# Side-chain replacements in an antibody Fv against an Lrp family regulator

The target is a DNA-binding Lrp family transcriptional regulator from Rhizobiaceae.

Target sequence: MKPIFVQLRCKPGKTYEVADAIYKTELVSELYSTSGEWDLLLKVYISDEAEIGRFVNEKIACIPGIERSLTTITFTAF

Starting Fv, numbered sequentially along each chain: VH: QVQLVQSGAEVKKPGASVKVSCKASGYTFTNFIIHWVRQAPGQGLEWMGYIYPDSGKTKYAQNFQDRVTMTRDTSISTAYMELSRLRSDDTAVYYCARYNLRKGSFGFAYWGQGTTVTVSS VL: DIVMSQSPSSLSASVGDRVTITCKSSQSVYDSGIGRNLLAWYQQKPGKSPKLLIYWASKLASGVPDRFSGSGSGTDFTLTISSLQPEDFATYYCQQQTGYSTFGQGTKLEIK

A model of the two together, with the target as the first chain:
Amino acid sequence: MKPIFVQLRCKPGKTYEVADAIYKTELVSELYSTSGEWDLLLKVYISDEAEIGRFVNEKIACIPGIERSLTTITFTAF
Amino acid sequence: QVQLVQSGAEVKKPGASVKVSCKASGYTFTNFIIHWVRQAPGQGLEWMGYIYPDSGKTKYAQNFQDRVTMTRDTSISTAYMELSRLRSDDTAVYYCARYNLRKGSFGFAYWGQGTTVTVSS
Amino acid sequence: DIVMSQSPSSLSASVGDRVTITCKSSQSVYDSGIGRNLLAWYQQKPGKSPKLLIYWASKLASGVPDRFSGSGSGTDFTLTISSLQPEDFATYYCQQQTGYSTFGQGTKLEIK
Repeated sequence: MKPIFVQLRCKPGKTYEVADAIYKTELVSELYSTSGEWDLLLKVYISDEAEIGRFVNEKIACIPGIERSLTTITFTAF
Repeated sequence: QVQLVQSGAEVKKPGASVKVSCKASGYTFTNFIIHWVRQAPGQGLEWMGYIYPDSGKTKYAQNFQDRVTMTRDTSISTAYMELSRLRSDDTAVYYCARYNLRKGSFGFAYWGQGTTVTVSS
Repeated sequence: DIVMSQSPSSLSASVGDRVTITCKSSQSVYDSGIGRNLLAWYQQKPGKSPKLLIYWASKLASGVPDRFSGSGSGTDFTLTISSLQPEDFATYYCQQQTGYSTFGQGTKLEIK
């Protein structure tokens, strides 16, 4: 498995609804509300058998109430 | 709540095959890898391999590579493990387990109840 | 494959004792992408499925009493029970998860 970070911008008034839907997937190891440009920050451990782009699009970004997302791939944990 | 319910006990003769089922409920079946682990009477746990139900991709332990087949049916949220050319030392309890990707439970946090397979002449 | 060796294979102890079980891997189980040692500990009672106790060598699984702790890195790992309770008499397994998974052969903890 490998860690990635996903930041989400939600439609006005939808952040908690989106966060609840994400929590119920059990796919996200850490979930935070954030200030600034993004509303949610997700830490996700993706199975080695999964393709990252497809996984994010089909399992996360499809959730109603999300306007946009940014995926950050990681290489080394220090 | 997450449940993994396995098929019932089996008695087989040497040379036969056995197919054990693992029905998942309480979560999205295609989201998580299902592992198979066996335990011979009085012995330790032995990892057999896994299947990723979304793609059907598998990985098998070396000593099972030529005899094991892991499949799934996503329409009924069920994983399968088939072991062929059975011999008496394949007598064991066979477990399915879900690998978790969440803080507090990284690892095999959910297990099926086990399926006893007895291989005798 | 990575071989996992547990020591001892069995031990007897009394309620209230401090118990340590060791696990040694044939090669490092550290994953630099995750930044963790991919080692877990399980408890199994007769006739029951295994129960996850420790993940990533030292992280306590949810709902597990804090008398259980894990330590170590690389190839050498220890499970500690700080004050043994009657319900802790079981068999304990270490497991590595760096690709193909492997279990140690088990350590049976018996009442003295």

Every structure and every effect of a sequence change below is computed, not measured.

## The light-chain loop at target A77 and the heavy-chain loops at target L27 and K59

Does light-chain G35->E bring about stronger binding than that of the starting Fv, our template?

Prediction: No, binding weakens greatly. In the template, this CDR-L1 glycine just grazes target A77. With glutamate there, the Fv finds no dependable placement on the target. The site may lack room for a charged side chain, or the loop may need the flexibility of glycine.

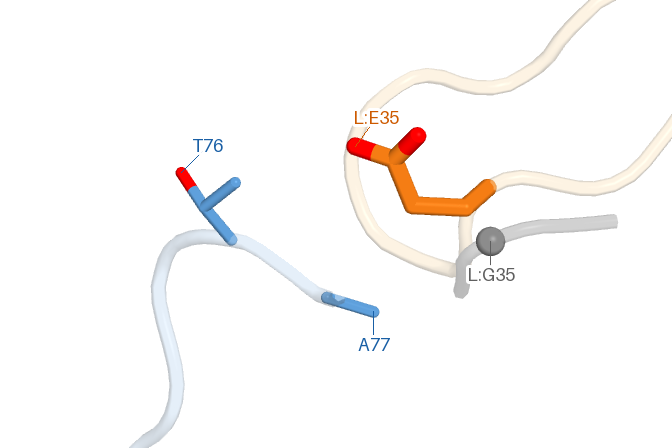
Light-chain G35->E beside target T76 and A77, with the old side chain in gray, the new one in orange and target residues in blue. Throughout, dashed lines are the polar contacts of just the one model drawn; the text goes by what most predictions agree on, which may be fewer bonds.

Does the mutant heavy-chain D54->S + heavy-chain K59->R + light-chain S32->D bind more tightly or more loosely than the template?

Prediction: Far more loosely. Heavy-chain D54 forms a salt bridge with target K59, although it also lies near the like charge of target E58. Heavy-chain K59 brushes target E49, and light-chain S32 shares a backbone hydrogen bond with target A77. The mutant has no reliable bound structure. Losing the salt bridge is a plausible cause, but the three replacements cannot be judged separately.

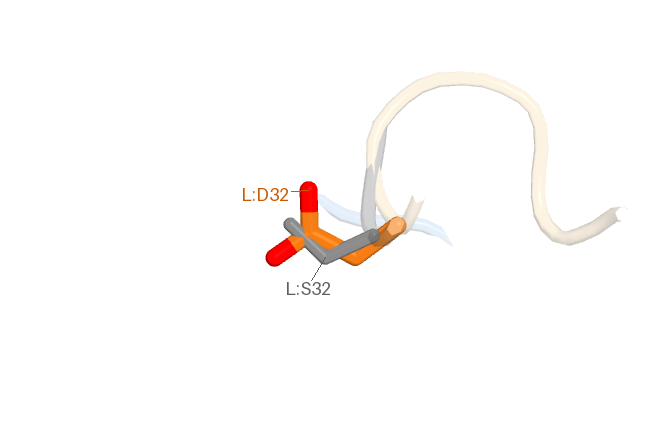
Light-chain S32->D, with the mutant laid onto the template's pose.

Should we prioritize heavy-chain F32->R when choosing which binders to make?

Prediction: No, deprioritize it; binding falls steeply. This CDR-H1 phenylalanine rests against target E26 and L27, whereas the arginine mutant cannot be placed with confidence. Pairing arginine with a nearby glutamate sounds attractive, but partly burying its charge beside a leucine probably costs more than the pairing repays.

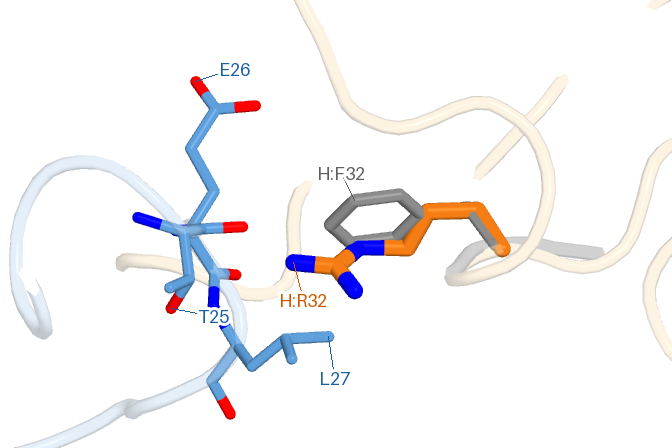
Heavy-chain F32->R, overlaid on the template's pose near target T25, E26 and L27.

Is the heavy-chain T30->W mutant a poorer binder than the template?

Prediction: Yes, a much poorer one. The CDR-H1 threonine hydrogen-bonds to target K59, but the tryptophan lies against a different patch, target M1 and Y45. Heavy-chain R102 also loses its bond to the backbone of target Y23, and light-chain I34 leaves target Y45. The bulky ring appears to shift the whole binding arrangement, so its new contacts come at the expense of old ones.

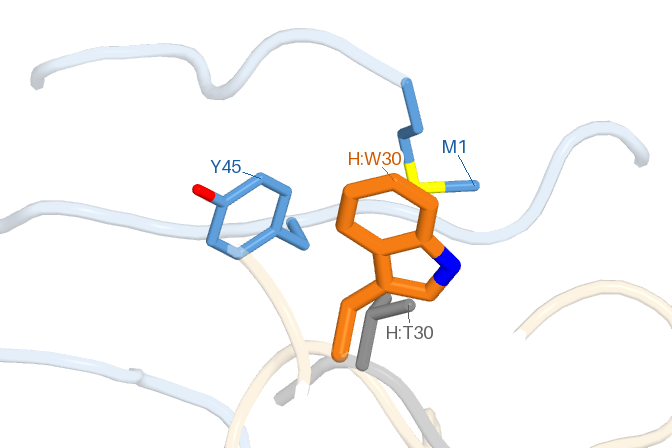
Heavy-chain T30->W with target M1 and Y45, the template laid onto the mutant's pose.

## Heavy-chain CDR-H1 and CDR-H2 around target S47 and E49

Which direction does affinity move with heavy-chain S55->N?

Prediction: Upward. The CDR-H2 serine has no steady partner, while the longer asparagine hydrogen-bonds to the backbone of target E49. Heavy-chain L101 also gains contact with target M1. The amide's extra reach toward an exposed loop backbone is the likely benefit. This mutant becomes the template.

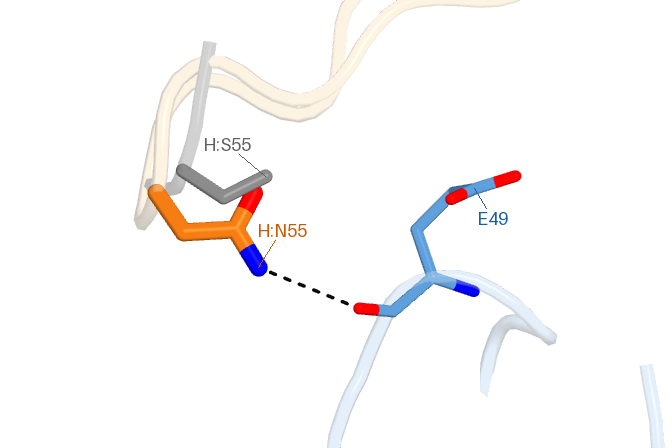
Heavy-chain S55->N beside target E49.

Does heavy-chain I33->S bring about stronger binding than that of the new template?

Prediction: No; binding roughly matches it. The CDR-H1 isoleucine only skims target S47 and E49, and serine makes no lasting contact, though heavy-chain Y52 now settles against target S47. The isoleucine seems to contribute little, and the template stays as it is.

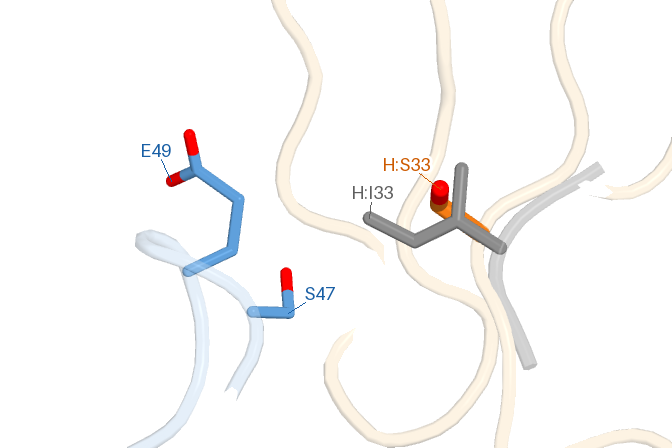
Heavy-chain I33->S near target S47 and E49.

Does heavy-chain F32->I make the Fv bind more tightly or more loosely?

Prediction: Neither; it binds about as well. Phenylalanine lies against target E26 and L27, whereas isoleucine keeps only a glancing contact with E26, and heavy-chain L101 loses its contact with target Y45. The ring therefore looks dispensable, which suggests that arginine's trouble here comes from its charge or length. The template keeps phenylalanine.

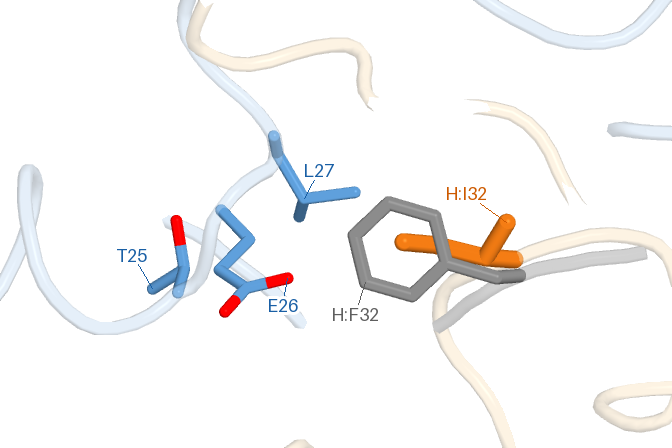
Heavy-chain F32->I near target T25, E26 and L27.

Should we prioritize heavy-chain I33->E?

Prediction: Yes, prioritize it; binding rises. Where isoleucine hardly reaches the target, glutamate both leans on target S47 and hydrogen-bonds to it. Heavy-chain L101 gains contact with target I46, and heavy-chain Y52 with target S47. That last contact also appears with serine at heavy-chain position 33, without benefit, so glutamate's own bond is the likelier explanation. Heavy-chain E33 joins N55 in the template.

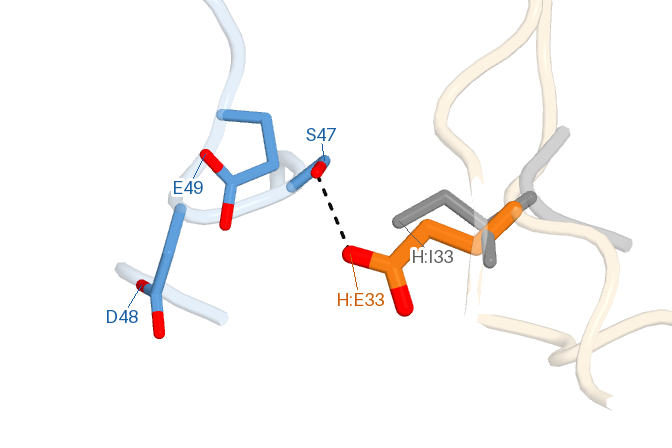
Heavy-chain I33->E with target S47, D48 and E49.

## The target's C-terminal tail and its S47 to A50 loop

Is the light-chain S32->T mutant a poorer binder than this template?

Prediction: No, an equivalent binder. Serine and threonine make the same backbone-to-backbone hydrogen bond with target A77. A bond between main chains should care little about an added methyl group, and the replacement is not carried forward.

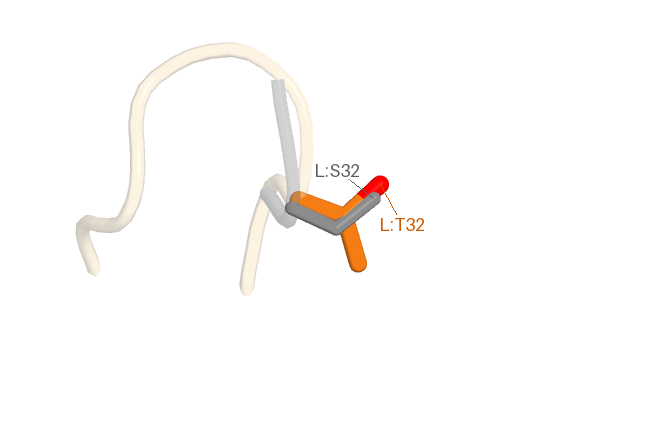
Light-chain S32->T in close-up.

Which direction does affinity move with heavy-chain F32->S + heavy-chain Y50->N + light-chain S32->W?

Prediction: Sharply downward. Heavy-chain position 32 gives up its packing against target E26 and L27, and heavy-chain position 50 loses both its packing and its hydrogen bond with target E49. Heavy-chain T30 and R102 also let go of target K59 and Y23, respectively. The light-chain tryptophan preserves the backbone bond to target A77, so suspicion falls on the two shortened heavy-chain residues, although neither is tested alone.

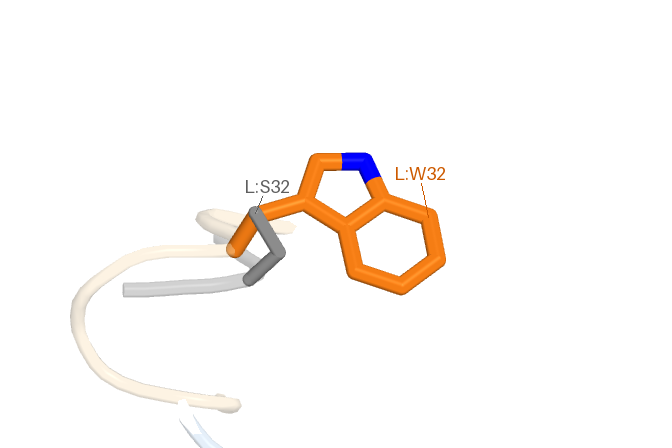
Light-chain S32->W, one of this mutant's replacements.

Does heavy-chain E33->K bring about stronger binding?

Prediction: No, binding weakens severely. The glutamate that bonds to target S47 is gone, and no trustworthy complex emerges. Isoleucine and serine also lack that bond yet are tolerated, so lysine probably adds a problem of its own through its length or positive charge. The nearby acidic target residues D48 and E49 are no guarantee that a base will fit.

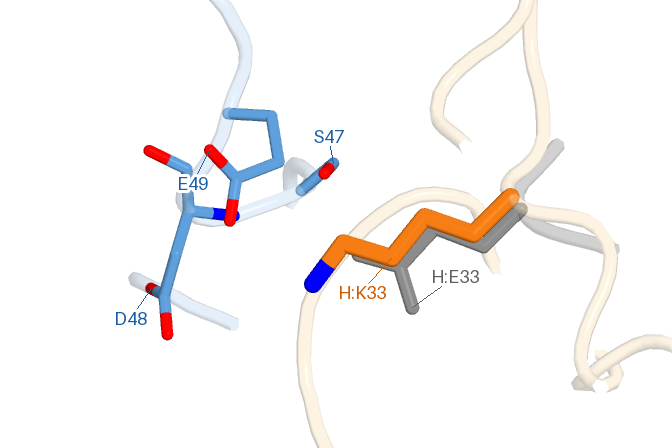
Heavy-chain E33->K, overlaid on the template's pose near target S47, D48 and E49.

Does the mutant heavy-chain Y52->F + light-chain G35->V + light-chain W56->L hold the target more tightly or more loosely?

Prediction: Much more loosely. The phenylalanine keeps tyrosine's contacts with target S47, E49 and A50 and adds target F55, while valine presses on target A77, which glycine only grazes. Heavy-chain D54 gains a salt bridge to target R54, and light-chain I34 meets target P3.

Against these gains, leucine in CDR-L2 loses tryptophan's packing against target M1 and Y45, light-chain S32 loses its backbone bond to target A77, and heavy-chain R102 leaves target Y23. The losses apparently weigh more, though no single replacement can be blamed.

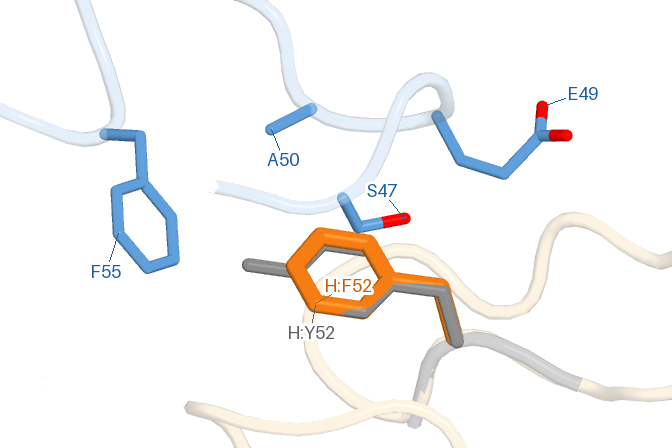
Heavy-chain Y52->F with target S47, E49, A50 and F55.

Should we prioritize heavy-chain N31->Q + heavy-chain Y52->K + light-chain S32->L?

Prediction: No, deprioritize it; binding falls a long way. In the template, heavy-chain N31 touches target L27 and bonds to target K59, heavy-chain Y52 covers target S47, E49 and A50, and light-chain S32 pairs with the backbone of target A77. The mutant's placement is too uncertain to yield contacts. Trading a broad ring for a flexible lysine is a reasonable suspect, but the other replacements may share the cost.

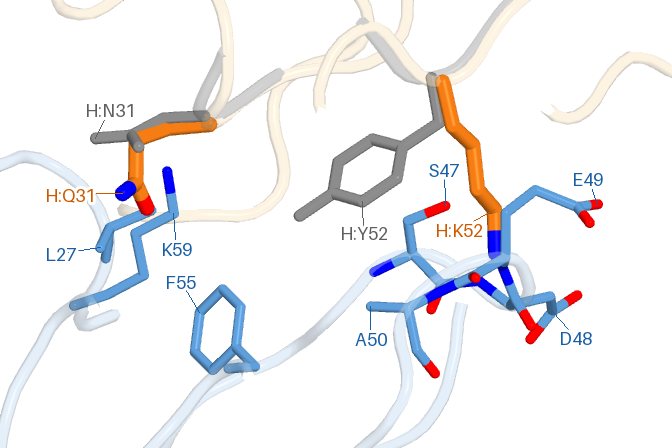
Heavy-chain N31->Q + Y52->K, overlaid on the template's pose near target L27, S47 to A50, F55 and K59.

Is the light-chain G33->N mutant a poorer binder than the template?

Prediction: No, about an equal one. This CDR-L1 glycine lightly brushes target P3, F75, T76 and A77. Asparagine nestles against target P3 and F75 and hydrogen-bonds to target T74 and the backbone of T74 and F75, while light-chain I34 also reaches target P3. However, heavy-chain R102 loses its hold on target Y23. Gains and losses may cancel, and the template keeps glycine.

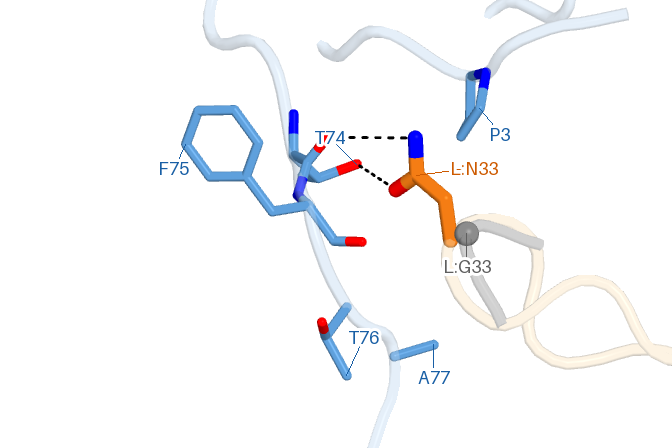
Light-chain G33->N with target P3 and T74 to A77.

Which direction does affinity move with heavy-chain Y50->F?

Prediction: Downward. The CDR-H2 ring still rests on target E49, but without its hydroxyl it cannot hydrogen-bond to that glutamate. A new salt bridge from heavy-chain K59 to target E49 does not make up the difference. So small a chemical change points to the hydroxyl as a real contributor.

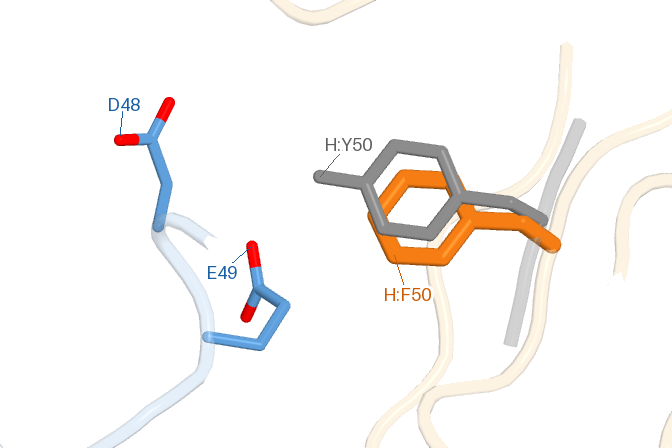
Heavy-chain Y50->F beside target D48 and E49.

Does heavy-chain Y52->V bring about stronger binding than that of the template?

Prediction: No, binding weakens greatly. Tyrosine spans target S47, E49 and A50, and with valine no convincing bound arrangement remains. A short, branched side chain presumably cannot cover this loop as a flat ring does, so hydrophobicity alone seems insufficient.

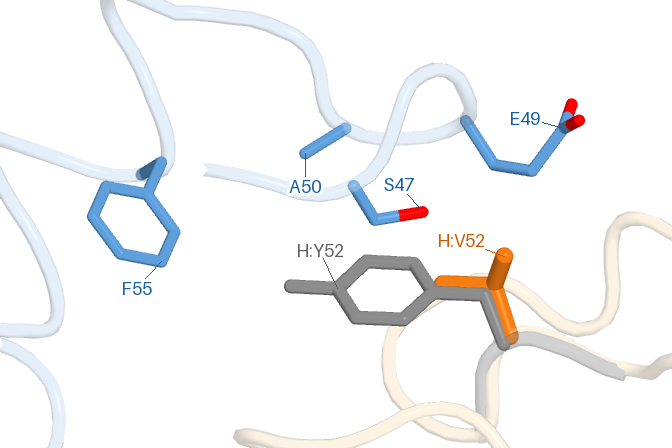
Heavy-chain Y52->V, overlaid on the template's pose near target S47, E49, A50 and F55.

## Heavy-chain CDR-H1 and CDR-H3 along target Y23 to L27

Does the mutant heavy-chain N31->Y + Y99->L + R102->L bind more tightly or more loosely than the template?

Prediction: More tightly. Heavy-chain Y31 keeps asparagine's contact with target L27 and trades its hydrogen bond to target K59 for packing against target T25 and K59. In CDR-H3, L99 sits against target M1, which tyrosine scarcely reaches in the template. Heavy-chain L102 gives up arginine's hydrogen bond to target Y23 but lies against both Y23 and E26.

Elsewhere, heavy-chain T30 loses its bond to target K59, heavy-chain L101 leaves target I46, and light-chain I34 leaves target M1. Better nonpolar fit may outweigh these losses, although this mutant alone cannot assign the credit. All three replacements enter the template.

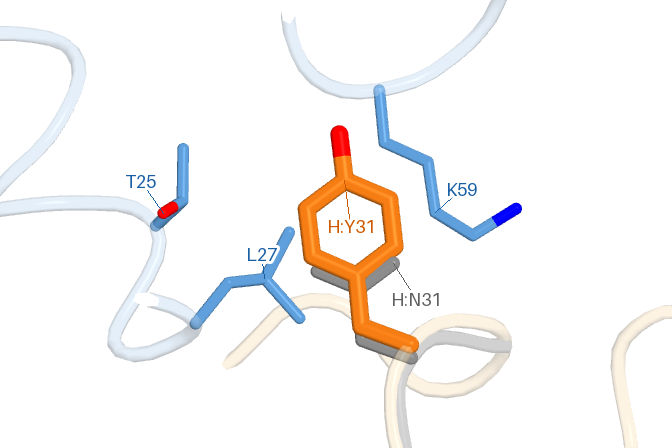
Heavy-chain N31->Y with target T25, L27 and K59.

Should we prioritize heavy-chain L102->R, which restores the arginine?

Prediction: No particular reason; binding is essentially unchanged. Arginine lies against target Y23 and E26 just as leucine does, probably using the hydrocarbon part of its side chain. The preceding gain therefore seems to come from heavy-chain N31->Y, Y99->L or both. The template keeps leucine.

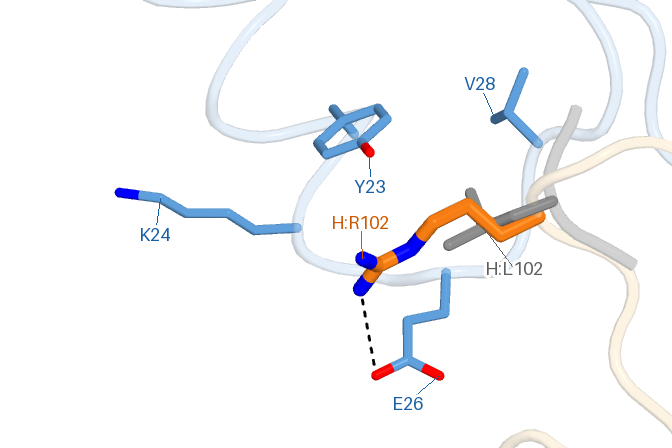
Heavy-chain L102->R with target Y23, K24, E26 and V28.

## The whole interface

The best design overall carries heavy-chain N31->Y + I33->E + S55->N + Y99->L + R102->L and an unchanged light chain. It is predicted to bind far better than the starting Fv, and its interface is modelled with confidence.

Final Fv: VH: QVQLVQSGAEVKKPGASVKVSCKASGYTFTYFEIHWVRQAPGQGLEWMGYIYPDNGKTKYAQNFQDRVTMTRDTSISTAYMELSRLRSDDTAVYYCARLNLLKGSFGFAYWGQGTTVTVSS VL: DIVMSQSPSSLSASVGDRVTITCKSSQSVYDSGIGRNLLAWYQQKPGKSPKLLIYWASKLASGVPDRFSGSGSGTDFTLTISSLQPEDFATYYCQQQTGYSTFGQGTKLEIK

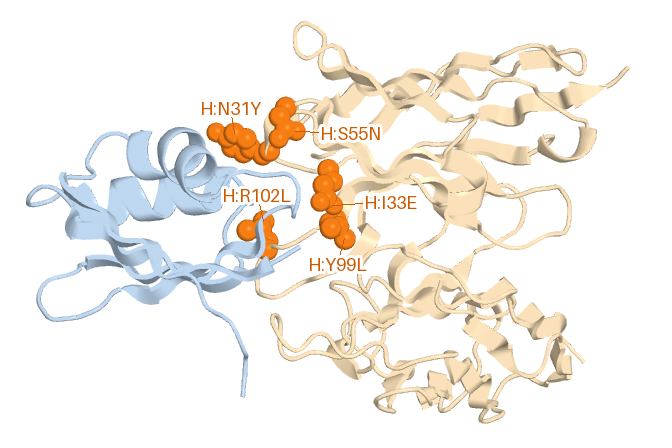
The final complex, with the target in pale blue, the binder in pale orange and side chains that differ from the start as orange spheres.

What, then, does this target want from a binder? Around its S47 to A50 loop, the predictions favor aromatic rings together with well-placed hydrogen bonds. That means glutamate at heavy-chain 33 for target S47, tyrosine at heavy-chain 50 for target E49, asparagine at heavy-chain 55 for the loop's backbone, and tyrosine at heavy-chain 52 to lie across it.

Around target M1 and Y23 to L27, they favor packing: tyrosine at heavy-chain 31 with leucine at heavy-chain 99, supported only as a pair, and a nonpolar residue such as phenylalanine or isoleucine at heavy-chain 32. Heavy-chain 102 accepts leucine or arginine.

The modelled interface also includes salt bridges from heavy-chain D54 and R98 to target K59 and E26, respectively, and backbone bonds from heavy-chain K103 and G104 to target S29. Heavy-chain L101 and F106 and light-chain I34 and W56 cluster around target Y45. None of these is tested alone. Light-chain 32 holds target A77 through its backbone, and serine or threonine serves equally.

The predictions argue against arginine at heavy-chain 32, lysine at heavy-chain 33, tryptophan at heavy-chain 30 and glutamate at light-chain 35, and against removing the hydroxyl of heavy-chain Y50 or the ring of heavy-chain Y52. They favor weighing each new contact against whatever it displaces elsewhere.